Substitutions in a minibinder against a Lachnospiraceae SGNH hydrolase-type protein

The target is an SGNH hydrolase-type esterase domain-containing protein from Lachnospiraceae.

Target sequence: MLGPDRPLFVVTVRVPYVSWEEPNNKEIHAFTERSENTYLIDWYGRSEGHGEYFAGDGIHLTYEGSQAYVNGIKEVILEVYRDRYGGR

Starting binder sequence: MSFNEMLKRLLESSSEDSKDNPFGLSEKQRESLLDMFDLVEEAVKEALEELEKNGGSAPIQVVQPSFPPPDGPEKNKADYKKNVAAFLEAAREQ

Structure prediction before any mutation:
Amino acid sequence: MLGPDRPLFVVTVRVPYVSWEEPNNKEIHAFTERSENTYLIDWYGRSEGHGEYFAGDGIHLTYEGSQAYVNGIKEVILEVYRDRYGGR
Amino acid sequence: MSFNEMLKRLLESSSEDSKDNPFGLSEKQRESLLDMFDLVEEAVKEALEELEKNGGSAPIQVVQPSFPPPDGPEKNKADYKKNVAAFLEAAREQ
């Protein structure tokens, strides 16, 4: 392996109303696509259309949003490790 | 120190004590982003616990790159891409 031996997981952002959200996420996608042992956790995509994840201010996460954020990260991590180490 | 912790500290130290707002964030946006960094740490902790139950032990690094442009979005797209890419390359090497 050319890079480090450990997987790197990269989470996209959803921070409503900031200008850097889109270019930040585009580079995250591009980096994870071109890099070995690097995995995308697409919170931006997974949270789209889920108004219940966001509080009345449209910015803070609700309990449901926080759970979805945590579980989305866990799901990708555990899937990668199950696939990688299951064949050891 | 993990790279996620480095970004969180950068965000905390850039709090609007005022000089400028390098992340371009309102207080509510800043608070939400800080909460998400805490949730990343929670998710990593929970994933490690599950991996240990299954007889595994693994290094995990999760980062949420959150780099503001220095001067604004239109002028800084190329610089912004460079900054995020450099951060991610550094995270891979650690």

All structures here are predicted, and every outcome is computed from their interfaces rather than measured.

1. The first mutant changes binder A to L at position 47 and L to Y at position 88. A47, in helix 2, rests on target I77, and L88, in helix 3, on target V10 and F31. The pair is predicted to weaken binding. The larger side chains add target L78 and I28 respectively, but binder E50 and L51 lose L78, suggesting that extra bulk displaces neighbours.

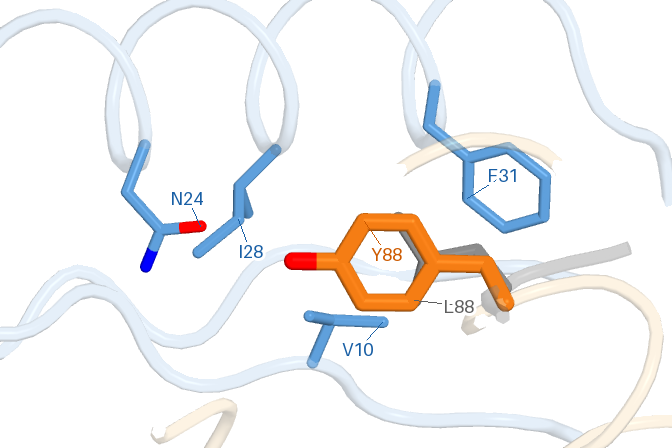
L to Y at position 88, with the old side chain gray, the new one orange, and target V10, N24, I28 and F31 blue. These views use one predicted model apiece and draw its polar contacts as dashes; a bond that most other predictions lack is treated as absent in the text.

2. Again from the start, L to A at position 39 accompanies Q to N at position 64. L39 covers target S66, Y69 and V70, while Q64 touches target V13 and hydrogen-bonds to Y69. This mutant is inferior by the score. Both shorter residues keep only Y69, so lost packing is a likely cause.

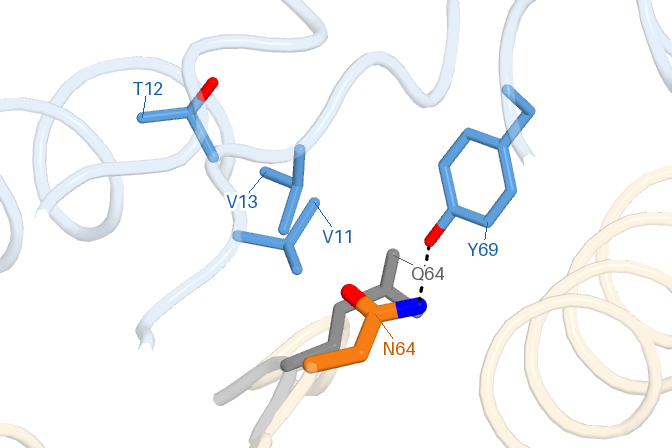
Q to N at position 64, near target V13 and Y69.

3. Next come Q to E at position 29, P to I at position 65 and K to R at position 81. On the target, the original residues meet V15, P16 and I59; V10, N24 and I28; and E27, respectively. The combination is predicted to be advantageous and becomes the running best. R81 lies along target P23 and K26 and forms a salt bridge with E27, while binder K77 pairs with target E22. These charge pairs may outweigh the contacts surrendered at positions 29 and 65, though no substitution is tested alone.

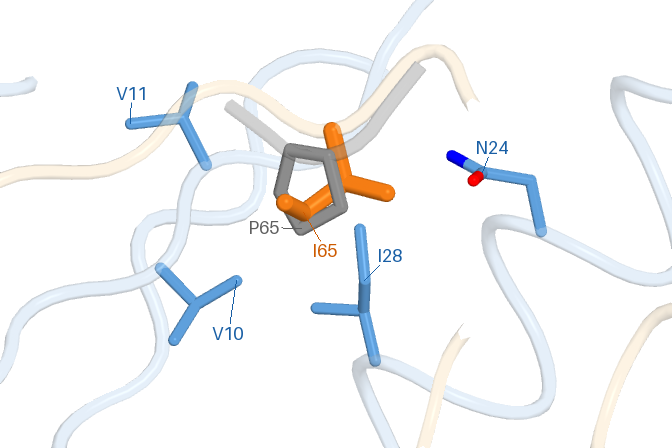
P to I at position 65, among target V10, V11, N24 and I28.

4. This mutant combines D to H at position 35, K to E at position 77 and L to Y at position 88. D35 grazes target H60, K77 pairs with target E22, and L88 sits against target V10 and F31. A weaker binder is expected. Y88 again reaches target I28, but E77 loses the salt bridge and may repel the acidic E22.

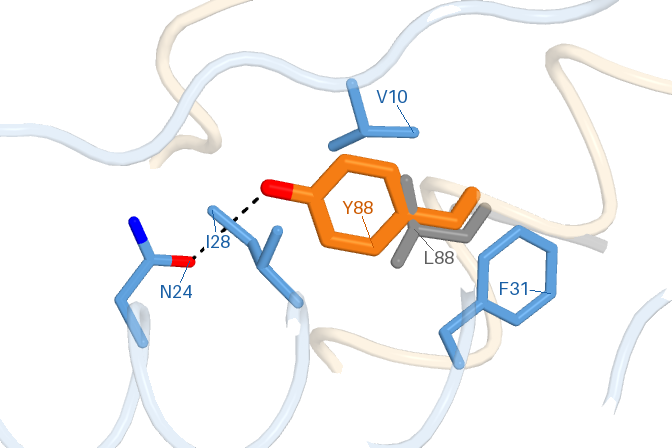
L to Y at position 88, beside target V10, I28 and F31.

5. Within helix 2, the substitutions are L to P at position 33 and E to K at position 46. L33 leans on target W20, and E46 forms a salt bridge with target K74. Together they are predicted to be severely damaging. P33 has no lasting contact, and K46 only skims target V70 and K74. Proline probably disturbs the helix, while the charge reversal sets lysine against lysine.

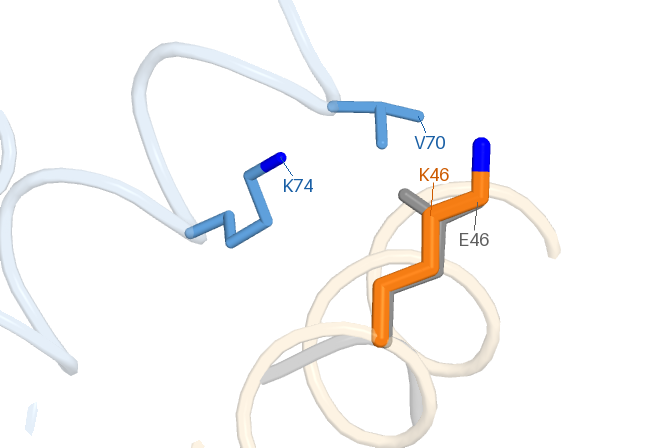
E to K at position 46, facing target V70 and K74.

6. S to A at position 32 is paired with S to P at position 66. S32 touches target I59 and H60, hydrogen-bonding to the I59 backbone, and binder S66 contacts target W20. The score rates this mutant inferior. A32 keeps the packing without the hydrogen bond, while binder P66 and L33 ease away from W20. A looser hold on that tryptophan may contribute.

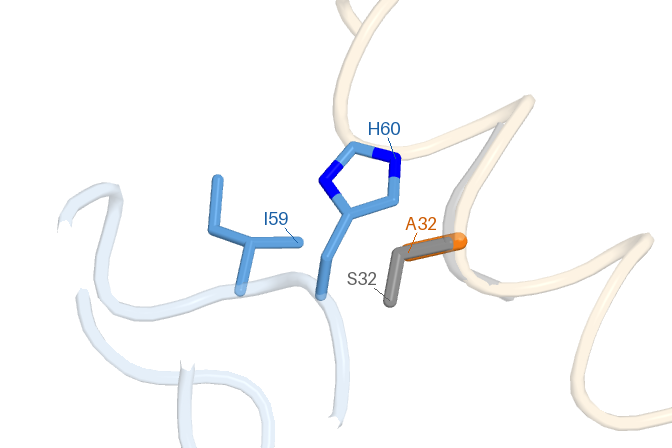
S to A at position 32, next to target I59 and H60.

7. Here the binder takes L to Y at position 25, K to H at position 28 and L to V at position 88. L25 brushes target V18, K28 lies on target I59 and H60, and L88 spans target V10 and F31. Binding is predicted to weaken greatly. Y25 gains target W20, but H28 makes only glancing contacts, V88 loses V10, and binder K77 loses its salt bridge. The scattered losses plausibly add up.

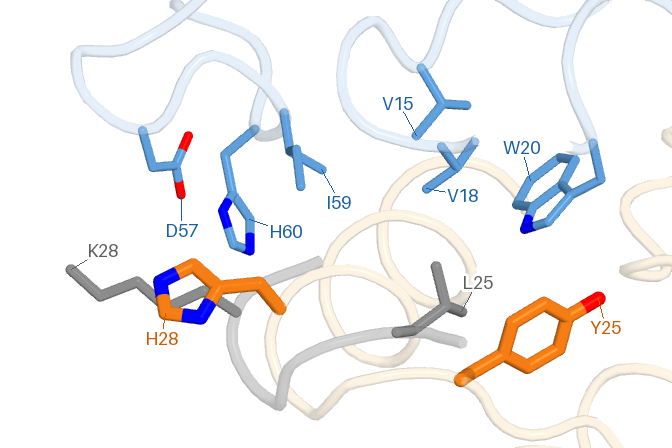
K to H at position 28 and L to Y at position 25, with target V18, W20, I59 and H60.

8. A to L at position 43 and V to L at position 44 join L to V at position 88. A43 nestles against target V70 and I73, V44 just reaches target I77, and L88 contacts target V10 and F31. The result is far inferior by the score. The binder cannot be placed reliably, so contacts offer no explanation. One guess is that leucine overfills the space between the binder and target helices.

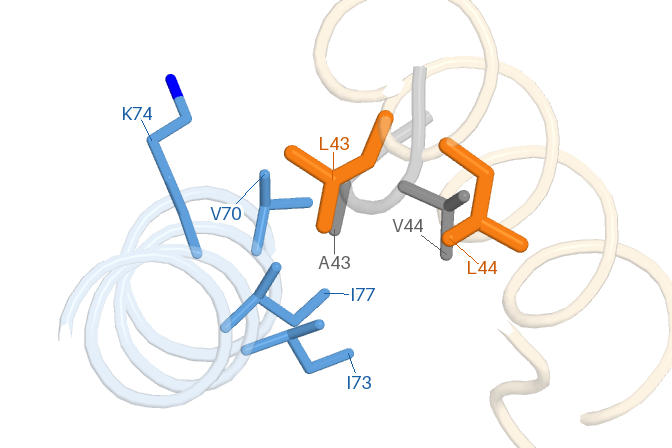
A to L at position 43 and V to L at position 44, opposite target V70, I73, K74 and I77.

9. The next substitutions are A to D at position 47, S to L at position 66 and A to M at position 85, whose original residues touch target I77, W20 and E27 respectively. This mutant is expected to be a much weaker binder. D47 shifts to target K74, L66 scarcely meets target N24, and M85 finds target R34. Putting a charge beside hydrophobic I77 is probably costly, as leaving W20 may also be.

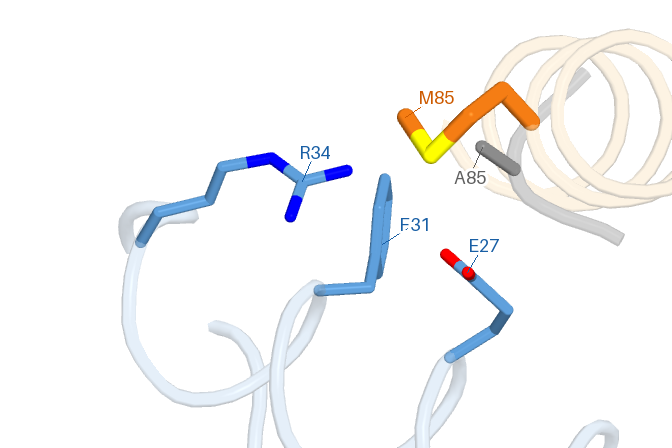
A to M at position 85, near target E27, F31 and R34.

10. In the loop after helix 2, G to I at position 56 comes with P to E at position 59. G56 has no consistent partner, while P59 touches target R6 and hydrogen-bonds through its backbone to target Y81. The pair is predicted to strengthen binding, and both are carried forward. I56 lies against target Y81 and Y85, and E59 stays on R6 but loses the hydrogen bond. Covering aromatic rings and placing an acid near arginine could both help.

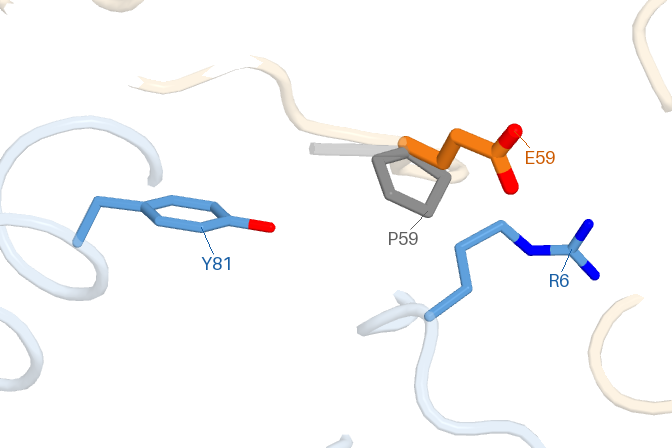
P to E at position 59, with target R6 and Y81.

11. Helix 2 now receives S to F at position 32, L to E at position 39 and V to I at position 40. S32 engages target I59 and H60, L39 covers target S66, Y69 and V70, and V40 also touches Y69. The set is predicted to be highly damaging. F32 trades H60 for target V15, I40 keeps Y69, and E39 adds a hydrogen bond to target S66. That bond may not repay the cost of holding a carboxylate against a largely nonpolar patch.

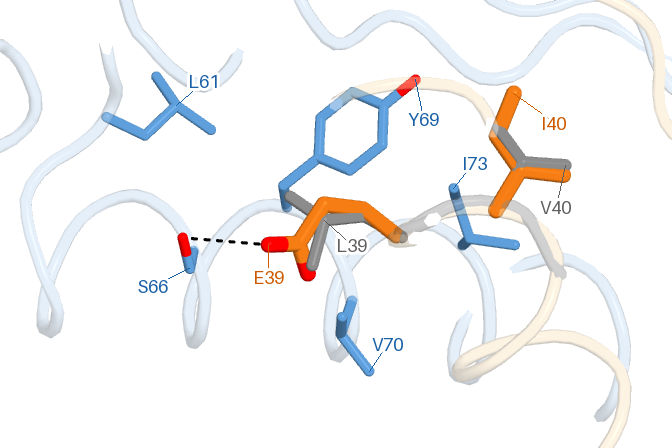
L to E at position 39 and V to I at position 40, against target S66, Y69 and V70.

12. This mutant carries E to R at position 29, Y to H at position 80 and L to F at position 88. E29 touches target Y17 and I59; Y80 hydrogen-bonds to target S19 and rests on W20 and P23; L88 meets target V10 and F31. By the score it is markedly inferior. R29 exchanges Y17 for target V15, and F88 adds target I28, but H80 retains only P23. Histidine may lack the reach that tyrosine provides.

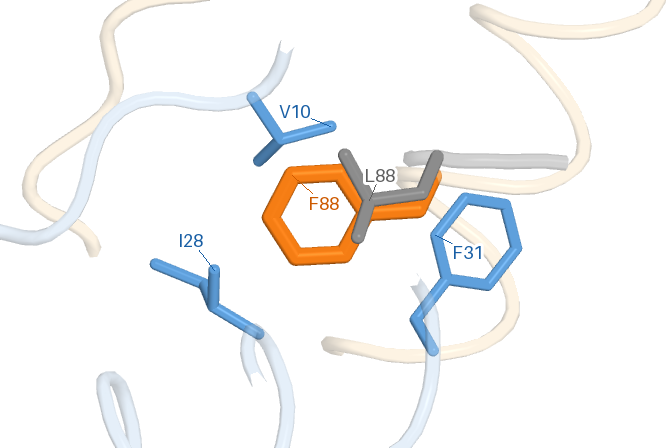
L to F at position 88, among target V10, I28 and F31.

13. I to Y at position 60 is tried with S to G at position 66. I60 sits among target P7, F9, I77 and Y81, and the backbone of binder S66 hydrogen-bonds to target W20. The expectation is a weaker binder. Y60 keeps the same partners, whereas G66 loses the hydrogen bond. Glycine may loosen the loop, and the tyrosine hydroxyl may suit the greasy pocket poorly.

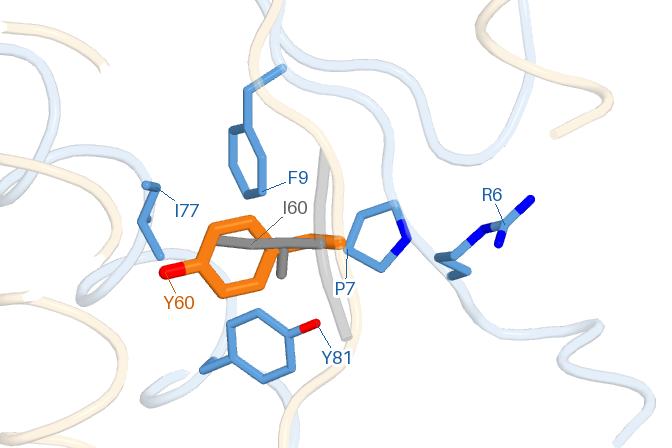
I to Y at position 60, surrounded by target P7, F9, I77 and Y81.

14. S to A at position 32 returns, with M to Q at position 36 and I to F at position 60. S32 hydrogen-bonds to target I59, M36 touches target L61 and Y69, and I60 occupies the pocket beside target F9. Superior by the score, this mutant becomes the running best. A32 gives up the hydrogen bond, Q36 keeps only Y69, and F60 retains the pocket contacts. Elsewhere, binder L33 regains target W20 and binder Q64 bonds to Y69. Phenylalanine may fill the pocket better, though the contacts do not settle the credit. The serine hydrogen bond appears dispensable here.

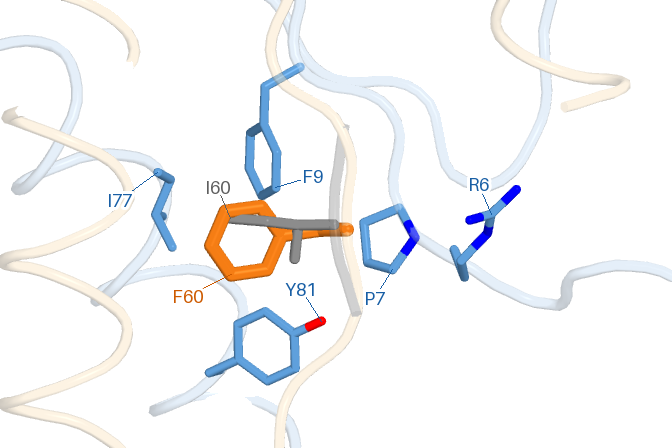
I to F at position 60, surrounded by target P7, F9, I77 and Y81.

15. The substitutions here are K to S at position 28, N to E at position 54 and K to D at position 77. K28 lightly brushes target D57, I59 and H60, N54 has no regular contact, and K77 pairs with target E22. They are predicted to weaken binding. S28 stays peripheral and E54 gains a salt bridge to target R82, but the E22 bridge disappears and binder Y80 leaves target S19 and W20. The helix 3 losses probably outweigh the new pair.

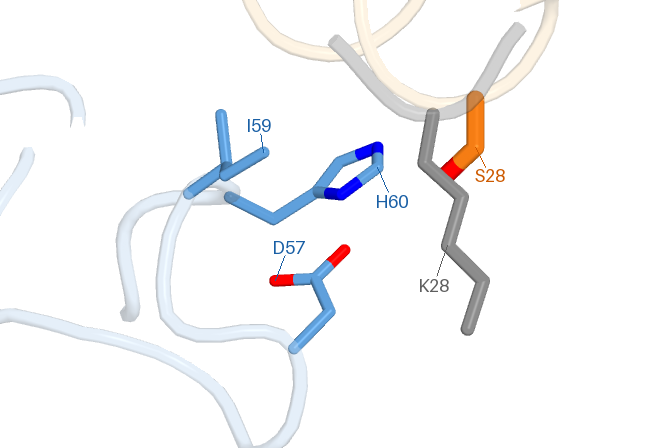
K to S at position 28, near target D57, I59 and H60.

16. N to E at position 54 and K to D at position 77 now accompany F to P at position 67. N54 lacks a steady partner, K77 bridges to target E22, and the F67 backbone hydrogen-bonds to target N24. This combination is predicted to be damaging. E54 again pairs with target R82, D77 keeps only target P23, and P67 loses contact. Placing an acid near E22 is again a plausible cause, alongside the lost backbone bond.

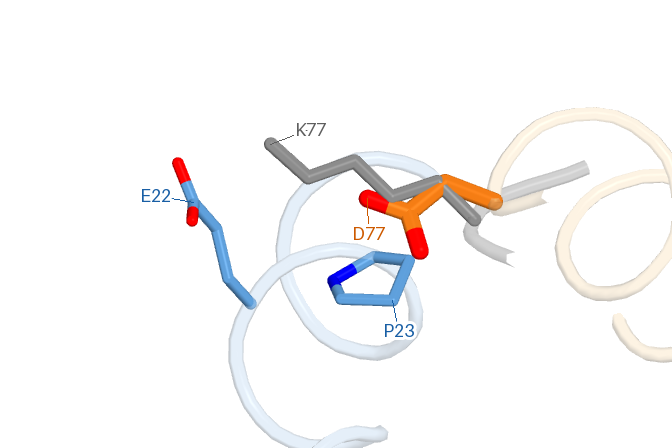
K to D at position 77, beside target E22 and P23.

The best design overall is mutant 14, which also inherits the substitutions of mutants 3 and 10. It is expected to be a much stronger binder than the start, and its interface is confidently predicted.

Final binder sequence: MSFNEMLKRLLESSSEDSKDNPFGLSEKEREALLDQFDLVEEAVKEALEELEKNGISAEFQVVQISFPPPDGPEKNKADYRKNVAAFLEAAREQ

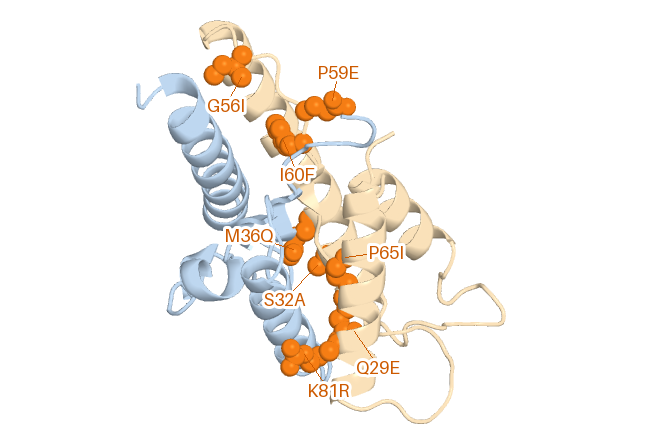
The final complex, with the target pale blue, the binder pale orange and side chains that differ from the start as orange spheres.

The predictions favor a binder whose helix 2 lays nonpolar L39 and small A43 and A47 along target Y69, V70, I73 and I77, with acidic E46 facing target K74. Binder I56 covers target Y85, binder F60 fills the pocket between target F9 and Y81, and binder Q61 and V63 pair backbones with the target strand. In helix 3, they favor basic K77 and R81 opposite target E22 and E27, tyrosine at 80 against target W20, and leucine at 88 against target V10 and F31.

They disfavor acids at binder positions 39, 47 and 77, lysine at 46, proline at 33 or 67, extra bulk at 43 or 47, and the tested replacements for binder S66 and L88. Because every mutant combines substitutions, each of these single-position preferences remains an inference.